# A minibinder against an Ignisphaera PaaI family thioesterase

A loop histidine, able both to hydrogen-bond and to offer a flat ring for packing, marked this site on a PaaI family thioesterase from Ignisphaera. Beside it lay a largely nonpolar helical surface and an exposed strand edge. The 81-residue minibinder covered the first with its helix 2 and paired a short strand with the second.

Target sequence: MTESQTLTESIPAAFKDSLKVKEFREDKTNNCIELVYDFSHDLLDQYGNIHGSVLALLSIIAAESIARMQIFSDEYLVAISHTINFISQPDTLGDLELRSCVIGKGGRVIHVQTAISCHGKEIANALTMFIAEQSA

Starting binder: SDEEIERAFEEALDRLLKALMREIRRRYPPNSEEFHERAQQVFKYALMLRFFFHKALGLPPDGGPFRPGDTVTIDFRKLIQ

Predicted starting complex, target first:
Amino acid sequence: MTESQTLTESIPAAFKDSLKVKEFREDKTNNCIELVYDFSHDLLDQYGNIHGSVLALLSIIAAESIARMQIFSDEYLVAISHTINFISQPDTLGDLELRSCVIGKGGRVIHVQTAISCHGKEIANALTMFIAEQSA
Amino acid sequence: SDEEIERAFEEALDRLLKALMREIRRRYPPNSEEFHERAQQVFKYALMLRFFFHKALGLPPDGGPFRPGDTVTIDFRKLIQ
């Protein structure tokens, strides 16, 4: 599997120098992945906070990655919804840690929960829903 | 005002997204893998454009959604209609 290469290709080109995948780990027991991003200060707003659009982008990409591991090669994902809760901002900036887990499956529906943290402090939490469809 | 500028941006972004989705629907069969991949990419670029707009104008992030305590739901079905 080329999870790291797939994750890198999912990042819009304008952000690729600012968001580097530093670590990728699978937790097959809990049906999760863990990601660590080397985060560039270029992606901060004027108050030094992490912009919510960046958090939304990273959470969708992580959710897509674990959901894609749940489908067969003759299937593809259709994203249905993404709900993100913005919880806090880090006290000290550092690497962003993401953990995305499949929390439910029913029929062709896949539910993924993603947590974003920095130095162990939860920054945002998202719930993403996908449907697996058959390739033509 | 900052509120007027933000509303004008969001209205312009909405019009742009609708035009891009019309073109994607013209080029790719609905409910095809390629259609859904393109639609999701348009959404990702919209997030990036919002970030750059806010940064270019110095708009405070606490003036709208995306602050601690906020919840945002993106309904992809509405984007691909």
């Amino acid at each position: 599997m080329t999870e790291s290469q797939t994750l890198t290709e999912s990042i819009p080109a304008a952000f690729k120098d600012s968001l580097k995948v530093k670590e990728f780990r699978e937790d097959k027991t809990n049906n999760c992945i863990e990601l660590v991003y080397d985060f560039s200060h270029d992606l901060l707003d004027q108050y030094g906070n992490i912009h919510g659009s960046v958090l939304a982008l990273l959470s969708i990409i992580a959710a897509e990655s674990i959901a894609r591991m749940q489908i067969f090669s003759d299937e593809y994902l259709v994203a249905i919804s993404h709900t993100i809760n913005f919880i806090s901002q880090p006290d000290t900036l550092g690497d962003l840690e993401l953990r995305s887990c499949v929390i439910g499956k029913g029929g062709r529906v896949i539910h993924v929960q993603t947590a974003i943290s920095c130095h162990g402090k939860e920054i945002a939490n998202a719930l993403t829903m996908f449907i697996a469809e058959q390739s033509a | 005002s900052d509120e007027e500028i933000e509303r004008a941006f969001e209205e312009a972004l909405d019009r742009l997204l609708k035009a891009l989705m019309r073109e994607i629907r013209r080029r790719y069969p609905p409910n095809s893998e390629e259609f859904h991949e393109r639609a999701q990419q348009v959404f990702k670029y919209a997030l990036m454009l919002r970030f750059f707009f806010h940064k270019a104008l110095g708009l405070p992030p606490d003036g709208g959604p995306f602050r601690p305590g906020d919840t945002v739901t993106i309904d992809f079905r509405k984007l691909i209609q």

All structures and binding effects here came from computation, with none measured experimentally. Every mutation was in the binder, and each mutant was built on the running best and compared with it.

## Around the target histidine

The first mutant was Arg25→Lys + Phe51→Asn + His54→Phe. Binder Arg25 made no lasting contact, Phe51 lay against target Phe15, Leu43, His51 and Val54, and binder His54 hydrogen-bonded and packed with target His51. It ranked worse. Asn51 hydrogen-bonded to target His51 and Ser53 but left the nonpolar residues, while Phe54 only grazed the histidine. Either loss could have contributed.

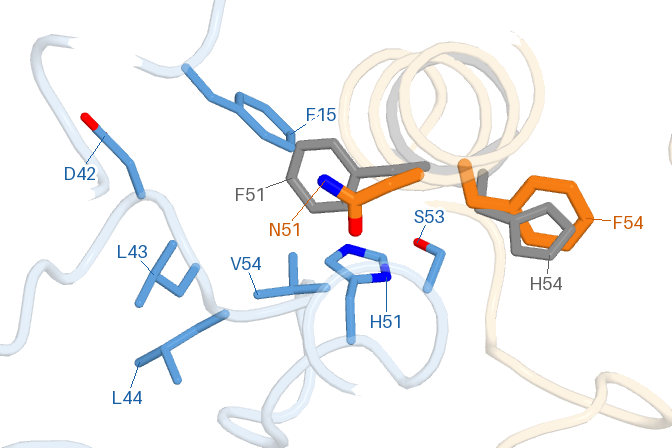
Phe51→Asn and His54→Phe near target Phe15, Leu43 and His51, with old side chains gray, new ones orange and target residues blue. These views use one predicted model apiece and draw its polar contacts as dashes; the description keeps to bonds found in a majority of the models.

Leu59→Ile changed a binder loop residue that just brushed target Gln46. The mutant outperformed the start in silico and became the running best. Ile59 also just brushed Gln46, so contacts did not explain the gain, though a β-branched side chain may have steadied the loop.

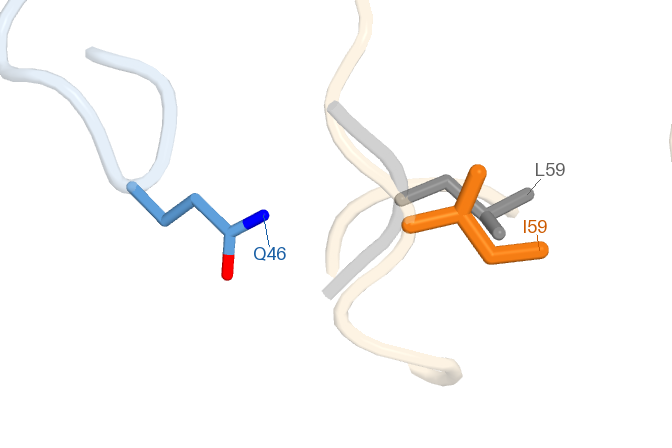
Leu59→Ile beside target Gln46.

His36→Leu + Tyr45→Phe + Met48→Tyr replaced residues resting, respectively, on target Tyr76 and Val78, on Pro12, and on Pro12, Ala14 and Phe15. Predicted affinity was far lower. Leu36 kept only Val78, Phe45 lost its contact, and Tyr48 kept only Phe15. A flexible methionine may have followed this surface better than a rigid ring, but the effects were not separated.

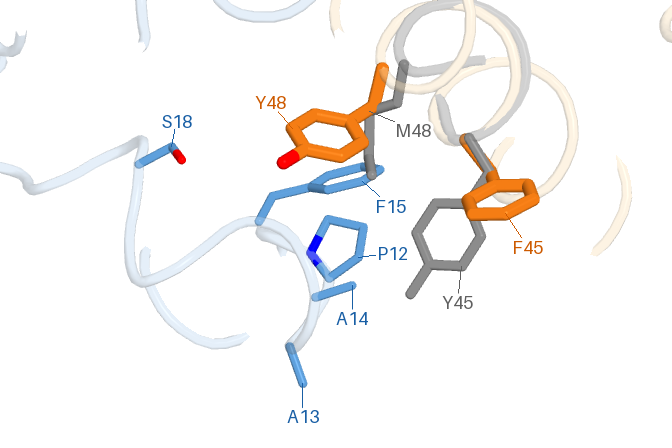
Met48→Tyr and Tyr45→Phe near target Pro12, Ala14 and Phe15.

His54→Phe, this time alone, altered the binder's hydrogen-bond partner for target His51. It was computed to be unfavorable. Phenylalanine, which lacks ring nitrogens, found no lasting contact, suggesting that the polar bond mattered.

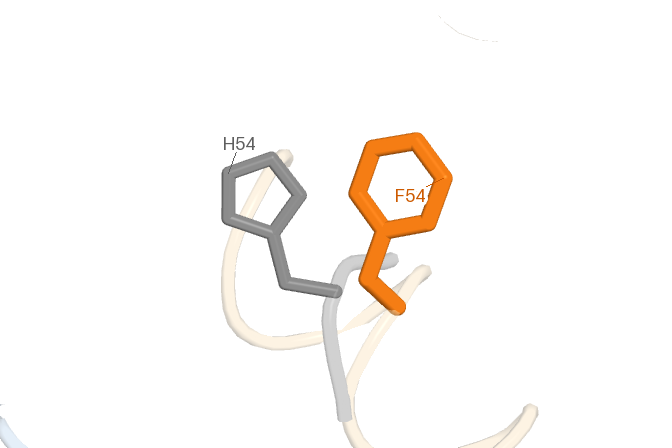
His54→Phe, with the old binder laid onto the new pose and no target residue close enough to draw.

## The face of helix 2

In Gln40→Val + Arg50→Thr + Phe52→Leu, binder Gln40 had skimmed target Ile60, Glu64 and Ala79, Arg50 had skimmed target His51 and Ser53, and Phe52 had leaned on target Ala14 and Phe15. This mutant ranked far better and became the running best. Val40 settled against target Ile60, a natural nonpolar match, while Thr50 remained marginal and Leu52 lost contact. Elsewhere, binder Phe43 reached target His82, binder Ile59 reached Asp45, and binder His54 regained packing with His51. The improved packing plausibly helped, but no single mutation could be credited.

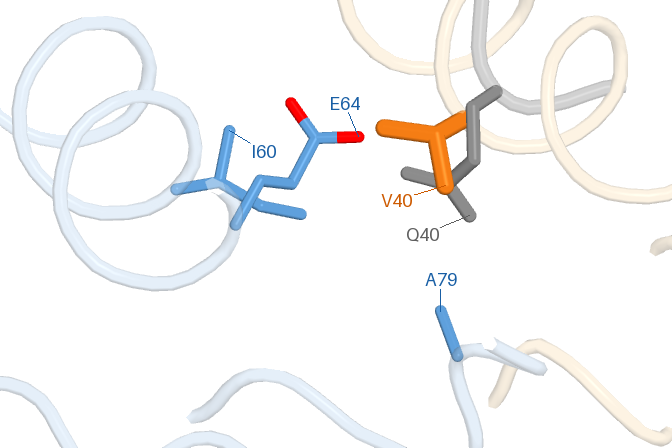
Gln40→Val near target Ile60, Glu64 and Ala79.

Phe51→Ala removed the binder ring lying against target Phe15, Leu43 and His51. It was predicted to be strongly deleterious. Alanine reached only His51, probably leaving the nonpolar patch underfilled even though binder Leu52 now met Phe15.

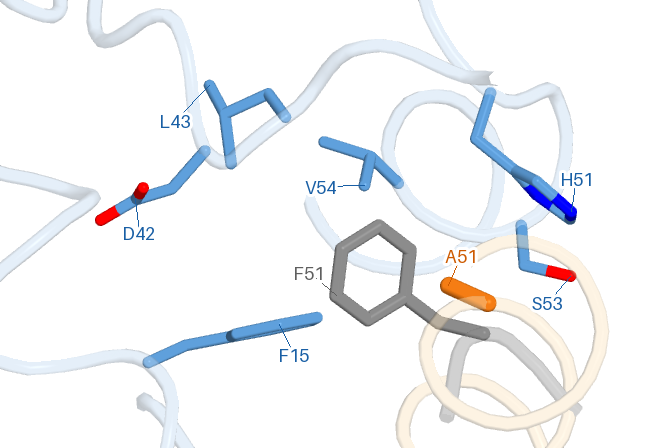
Phe51→Ala near target Phe15, Leu43 and His51.

Next came Val40→Ala + His54→Trp + Phe76→Leu. Binder Val40 and Phe76 both touched target Ile60, Phe76 also met target Ala79, Ile80 and Ser81, and binder His54 bonded to His51. The mutant underperformed in silico. Both smaller side chains lost Ile60, and Trp54 lay against the histidine without a hydrogen bond, so the cost may have been shared.

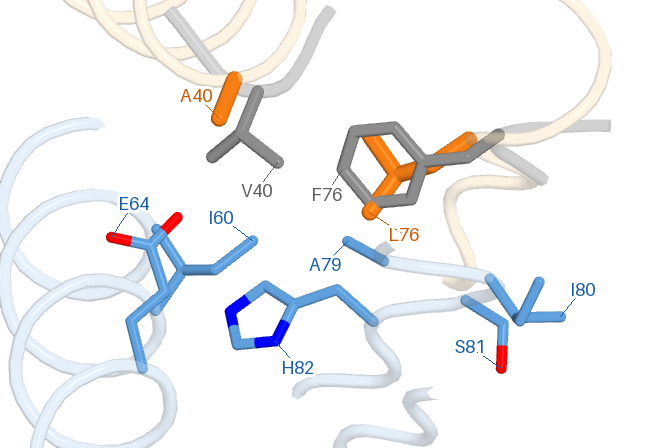
Phe76→Leu and Val40→Ala near target Ile60, Ala79 and Ile80.

Glu33→Leu + Phe51→Tyr + Arg67→Met involved binder residues that lay against target Tyr76, sat in the Phe15–Leu43 patch, and grazed target Phe86, respectively. It ranked far worse. Leu33 and Met67 kept similar contacts. Tyr51 traded target Leu43 for Val54 and hydrogen-bonded to the Asp42 backbone, which binder Lys55 released. The hydroxyl may simply have displaced an existing bond while shifting the ring.

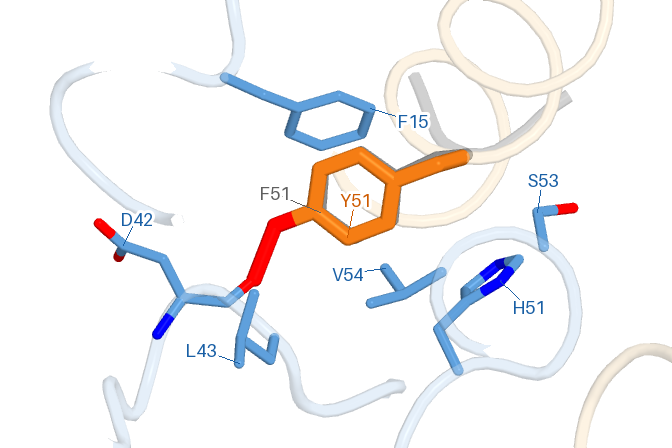
Phe51→Tyr near target Phe15, Asp42, Leu43 and His51.

His54→Phe was then tried on the current running best, where the binder histidine both bonded and packed with target His51. Predicted affinity fell sharply. Phe54 made only glancing contact, and binder Ile59 lost its hold on target Asp45, Gln46 and Tyr47. The histidine pair may have helped position the neighboring loop.

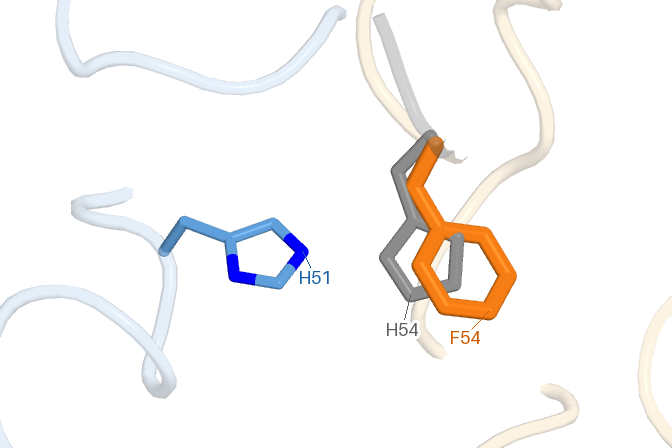
His54→Phe beside target His51.

## The binder's loops and their neighbors

Glu33→Phe + Met48→Phe + Phe66→His changed the binder's contacts with target Tyr76, with Pro12, Ala14 and Phe15, and with His51, Gly52 and Phe86, respectively. The combination was computed to be highly unfavorable. Phe33 kept Tyr76, but Phe48 held only Phe15, as tyrosine had, and binder Phe51 lost Phe15. The more polar His66 held only Gly52. Thinner packing in both regions was a likely cause.

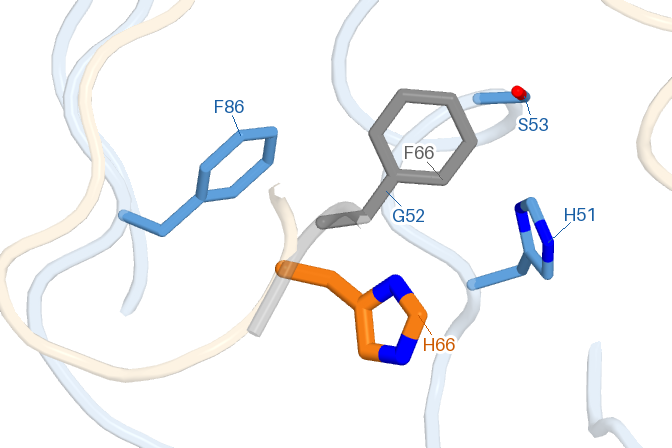
Phe66→His near target His51, Gly52 and Phe86.

In Arg38→Gln + Ile59→Leu + Pro68→Lys, binder Arg38 had no lasting contact, Ile59 lay against target Asp45 and Tyr47 with backbone bonds to Gln46 and Tyr47, and Pro68 met target Ile87 and Ser88. The mutant ranked worse. Leu59 merely brushed Gln46, and Lys68 kept only Ser88. This agreed with the earlier preference for isoleucine, although losing the rigid proline could also have mattered.

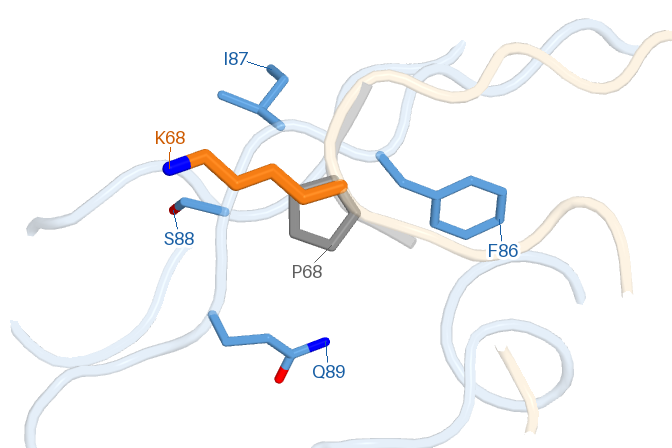
Pro68→Lys near target Ile87 and Ser88.

Gly64→Ser added a side chain at a binder loop position with no persistent target contact. It underperformed in silico. Serine made none either, yet binder Ile59 lost its contacts with target Asp45, Gln46 and Tyr47. The loop may have needed a backbone shape that glycine adopts more easily.

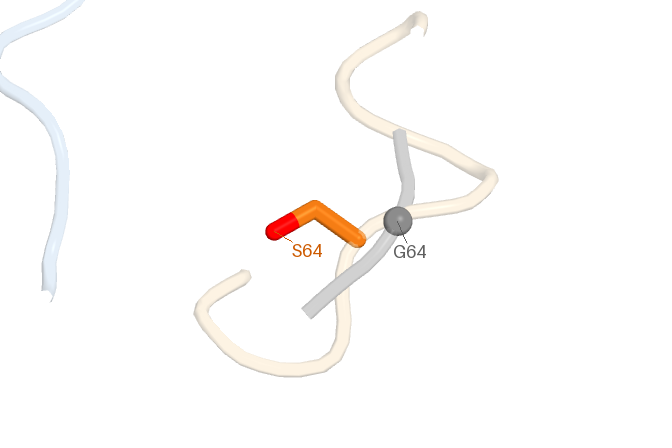
Gly64→Ser, with no target residue close enough to draw.

Glu33→Leu + Pro60→Ala + Ile74→Leu altered the binder's contact with target Tyr76 and two residues that hydrogen-bonded through their backbones, Pro60 to target Tyr47 and Ile74 to target His82. Predicted affinity was much lower. Leu33 kept Tyr76, Ala60 exchanged its bond for packing, and Leu74 added packing with His82 while binder Phe43 lost target His82 and Ile60. A looser loop or crowding near Phe43 could have been responsible.

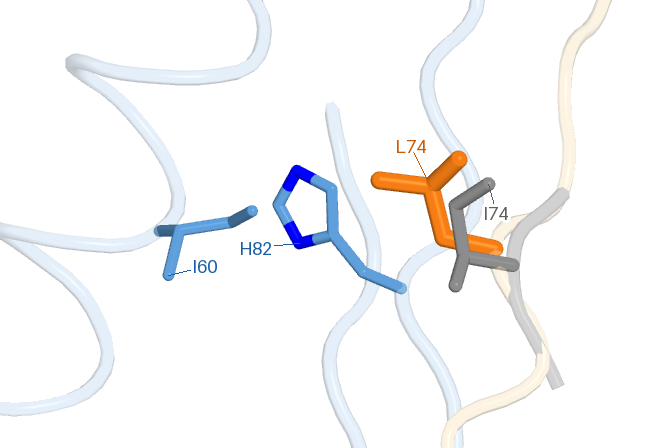
Ile74→Leu near target Ile60 and His82.

Ser32→Tyr enlarged a binder loop residue that skimmed target Tyr76. It was predicted to be strongly deleterious. The ring reached the target's terminal Ala136, while binder Phe43 lost His82 and binder Ile59 lost Asp45 and Gln46. The bulk may have nudged the whole binder, though local contacts did not explain so large a drop.

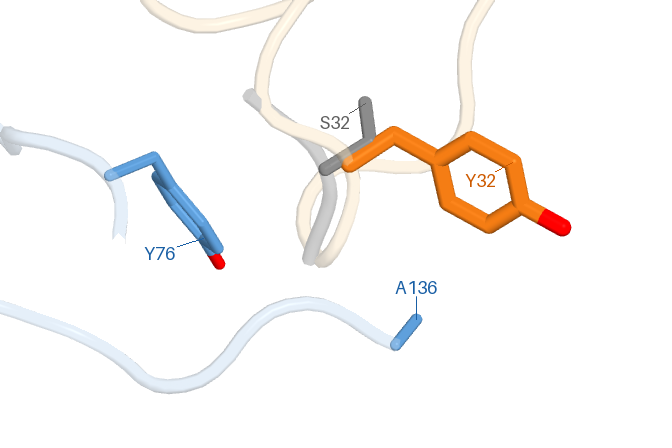
Ser32→Tyr near target Tyr76 and Ala136.

## The helix end and the strand edge

Phe51→Leu + Lys55→Gln + Thr71→Gly replaced the binder ring in the Phe15–Leu43 patch and side chains hydrogen-bonded to the target Asp42 backbone and to Asn85. The mutant ranked worse. Leu51 kept the ring's partners, and Gln55 bonded to the target Asp42 and Leu44 backbone, but Gly71 lost the Asn85 bond and binder Ile59 slipped off its loop contacts. Glycine, a poor strand former, may have contributed.

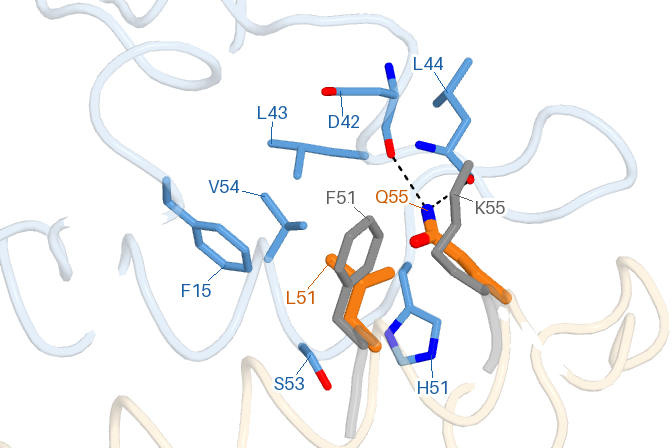
Phe51→Leu and Lys55→Gln near target Phe15, Asp42, Leu43 and Leu44.

In Ser32→Asp + Lys55→Arg + Arg77→Met, the old binder residues grazed target Tyr76, bonded to the Asp42 backbone and rested on Ile80, respectively. The set was computed to be unfavorable. All three replacements preserved those contacts, leaving no local explanation, although binder Phe43 and Ile59 again lost partners.

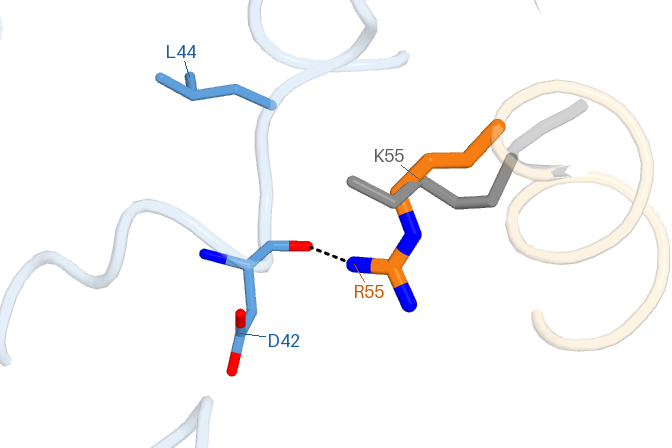
Lys55→Arg near target Asp42 and Leu44.

Gly69→Ala added a methyl group where the binder strand began, backbone-bonded to target Phe86. Predicted affinity was lower. That bond survived, but binder Ile59 lost target Asp45, Gln46 and Tyr47, perhaps because glycine had eased the turn from loop into strand.

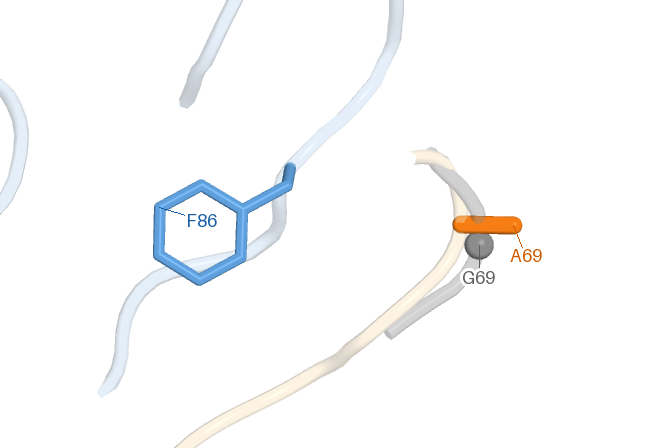
Gly69→Ala beside target Phe86.

Gln41→Phe + Leu52→Ile + Ile74→Met changed a binder residue that brushed target Ser10, one without lasting contact, and the backbone partner of target His82. It underperformed in silico. Phe41 and Ile52 gained nothing firm. Like leucine before it, Met74 packed with His82 while binder Phe43 lost target His82 and Ile60, hinting at competition for that space.

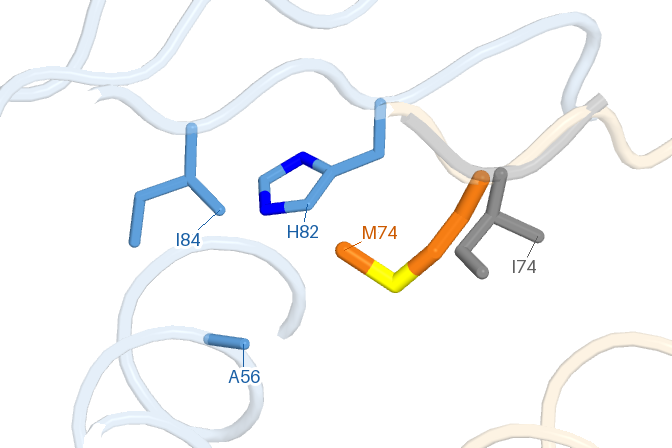
Ile74→Met near target Ala56, His82 and Ile84.

In Ser32→Phe + Phe66→Thr + Asp75→Phe, binder Ser32 and Asp75 had grazed target Tyr76 and Ile80, while Phe66 had covered target His51, Gly52 and Phe86. The mutant ranked far worse. Phe32 stayed marginal and Phe75 reached target Ser81, but Thr66 hardly reached Gly52 and Phe86. Both the lost ring at 66 and the added bulk at 32 fitted earlier results.

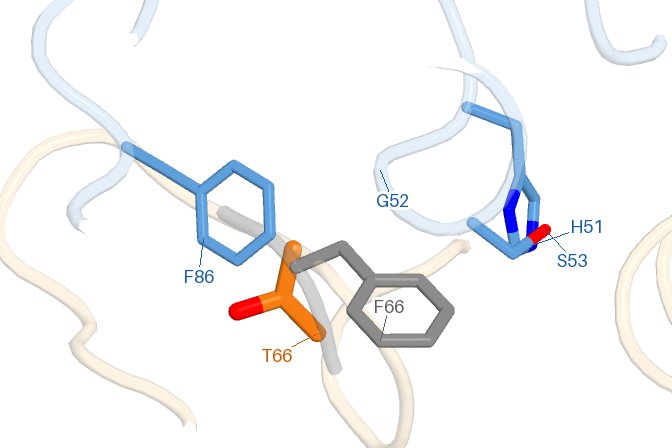
Phe66→Thr near target His51, Gly52 and Phe86.

## The whole interface

The overall best carried Gln40→Val + Arg50→Thr + Phe52→Leu + Leu59→Ile. It ranked far better than the start, and its interface was predicted with confidence.

Final binder: SDEEIERAFEEALDRLLKALMREIRRRYPPNSEEFHERAVQVFKYALMLTFLFHKALGIPPDGGPFRPGDTVTIDFRKLIQ

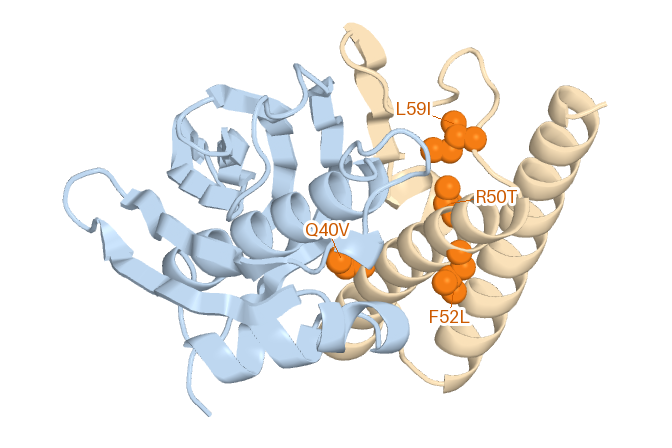
The final complex, with the target pale blue, the binder pale orange and side chains differing from the start as orange spheres.

The predictions favored a large nonpolar ring at binder position 51, against target Phe15 and Leu43, and a hydrogen-bonding histidine at 54, facing target His51. Single mutations supported both, as well as isoleucine over leucine at 59, beside the target's Asp45–Tyr47 loop.

With less certainty, since these changed only in combination, they favored binder Val40 and Phe76 against target Ile60, flexible Met48 across target Pro12, Ala14 and Phe15, aromatic Phe66 by target Gly52 and Phe86, and Ile74 in the strand. That strand paired with target His82, Ile84 and Phe86 through its backbone. Binder Phe43, Lys44 and Leu47 were never varied, but they covered the target helix, with Lys44 forming a salt bridge to Glu64.

The predictions argued against shrinking binder Phe51, giving up the hydrogen bond at 54, placing aromatic bulk at 32 or 48, and replacing the glycines at 64 and 69. New contacts repeatedly came with losses elsewhere, so the modelled target preferred side chains that left the binder's loop and helix packing undisturbed.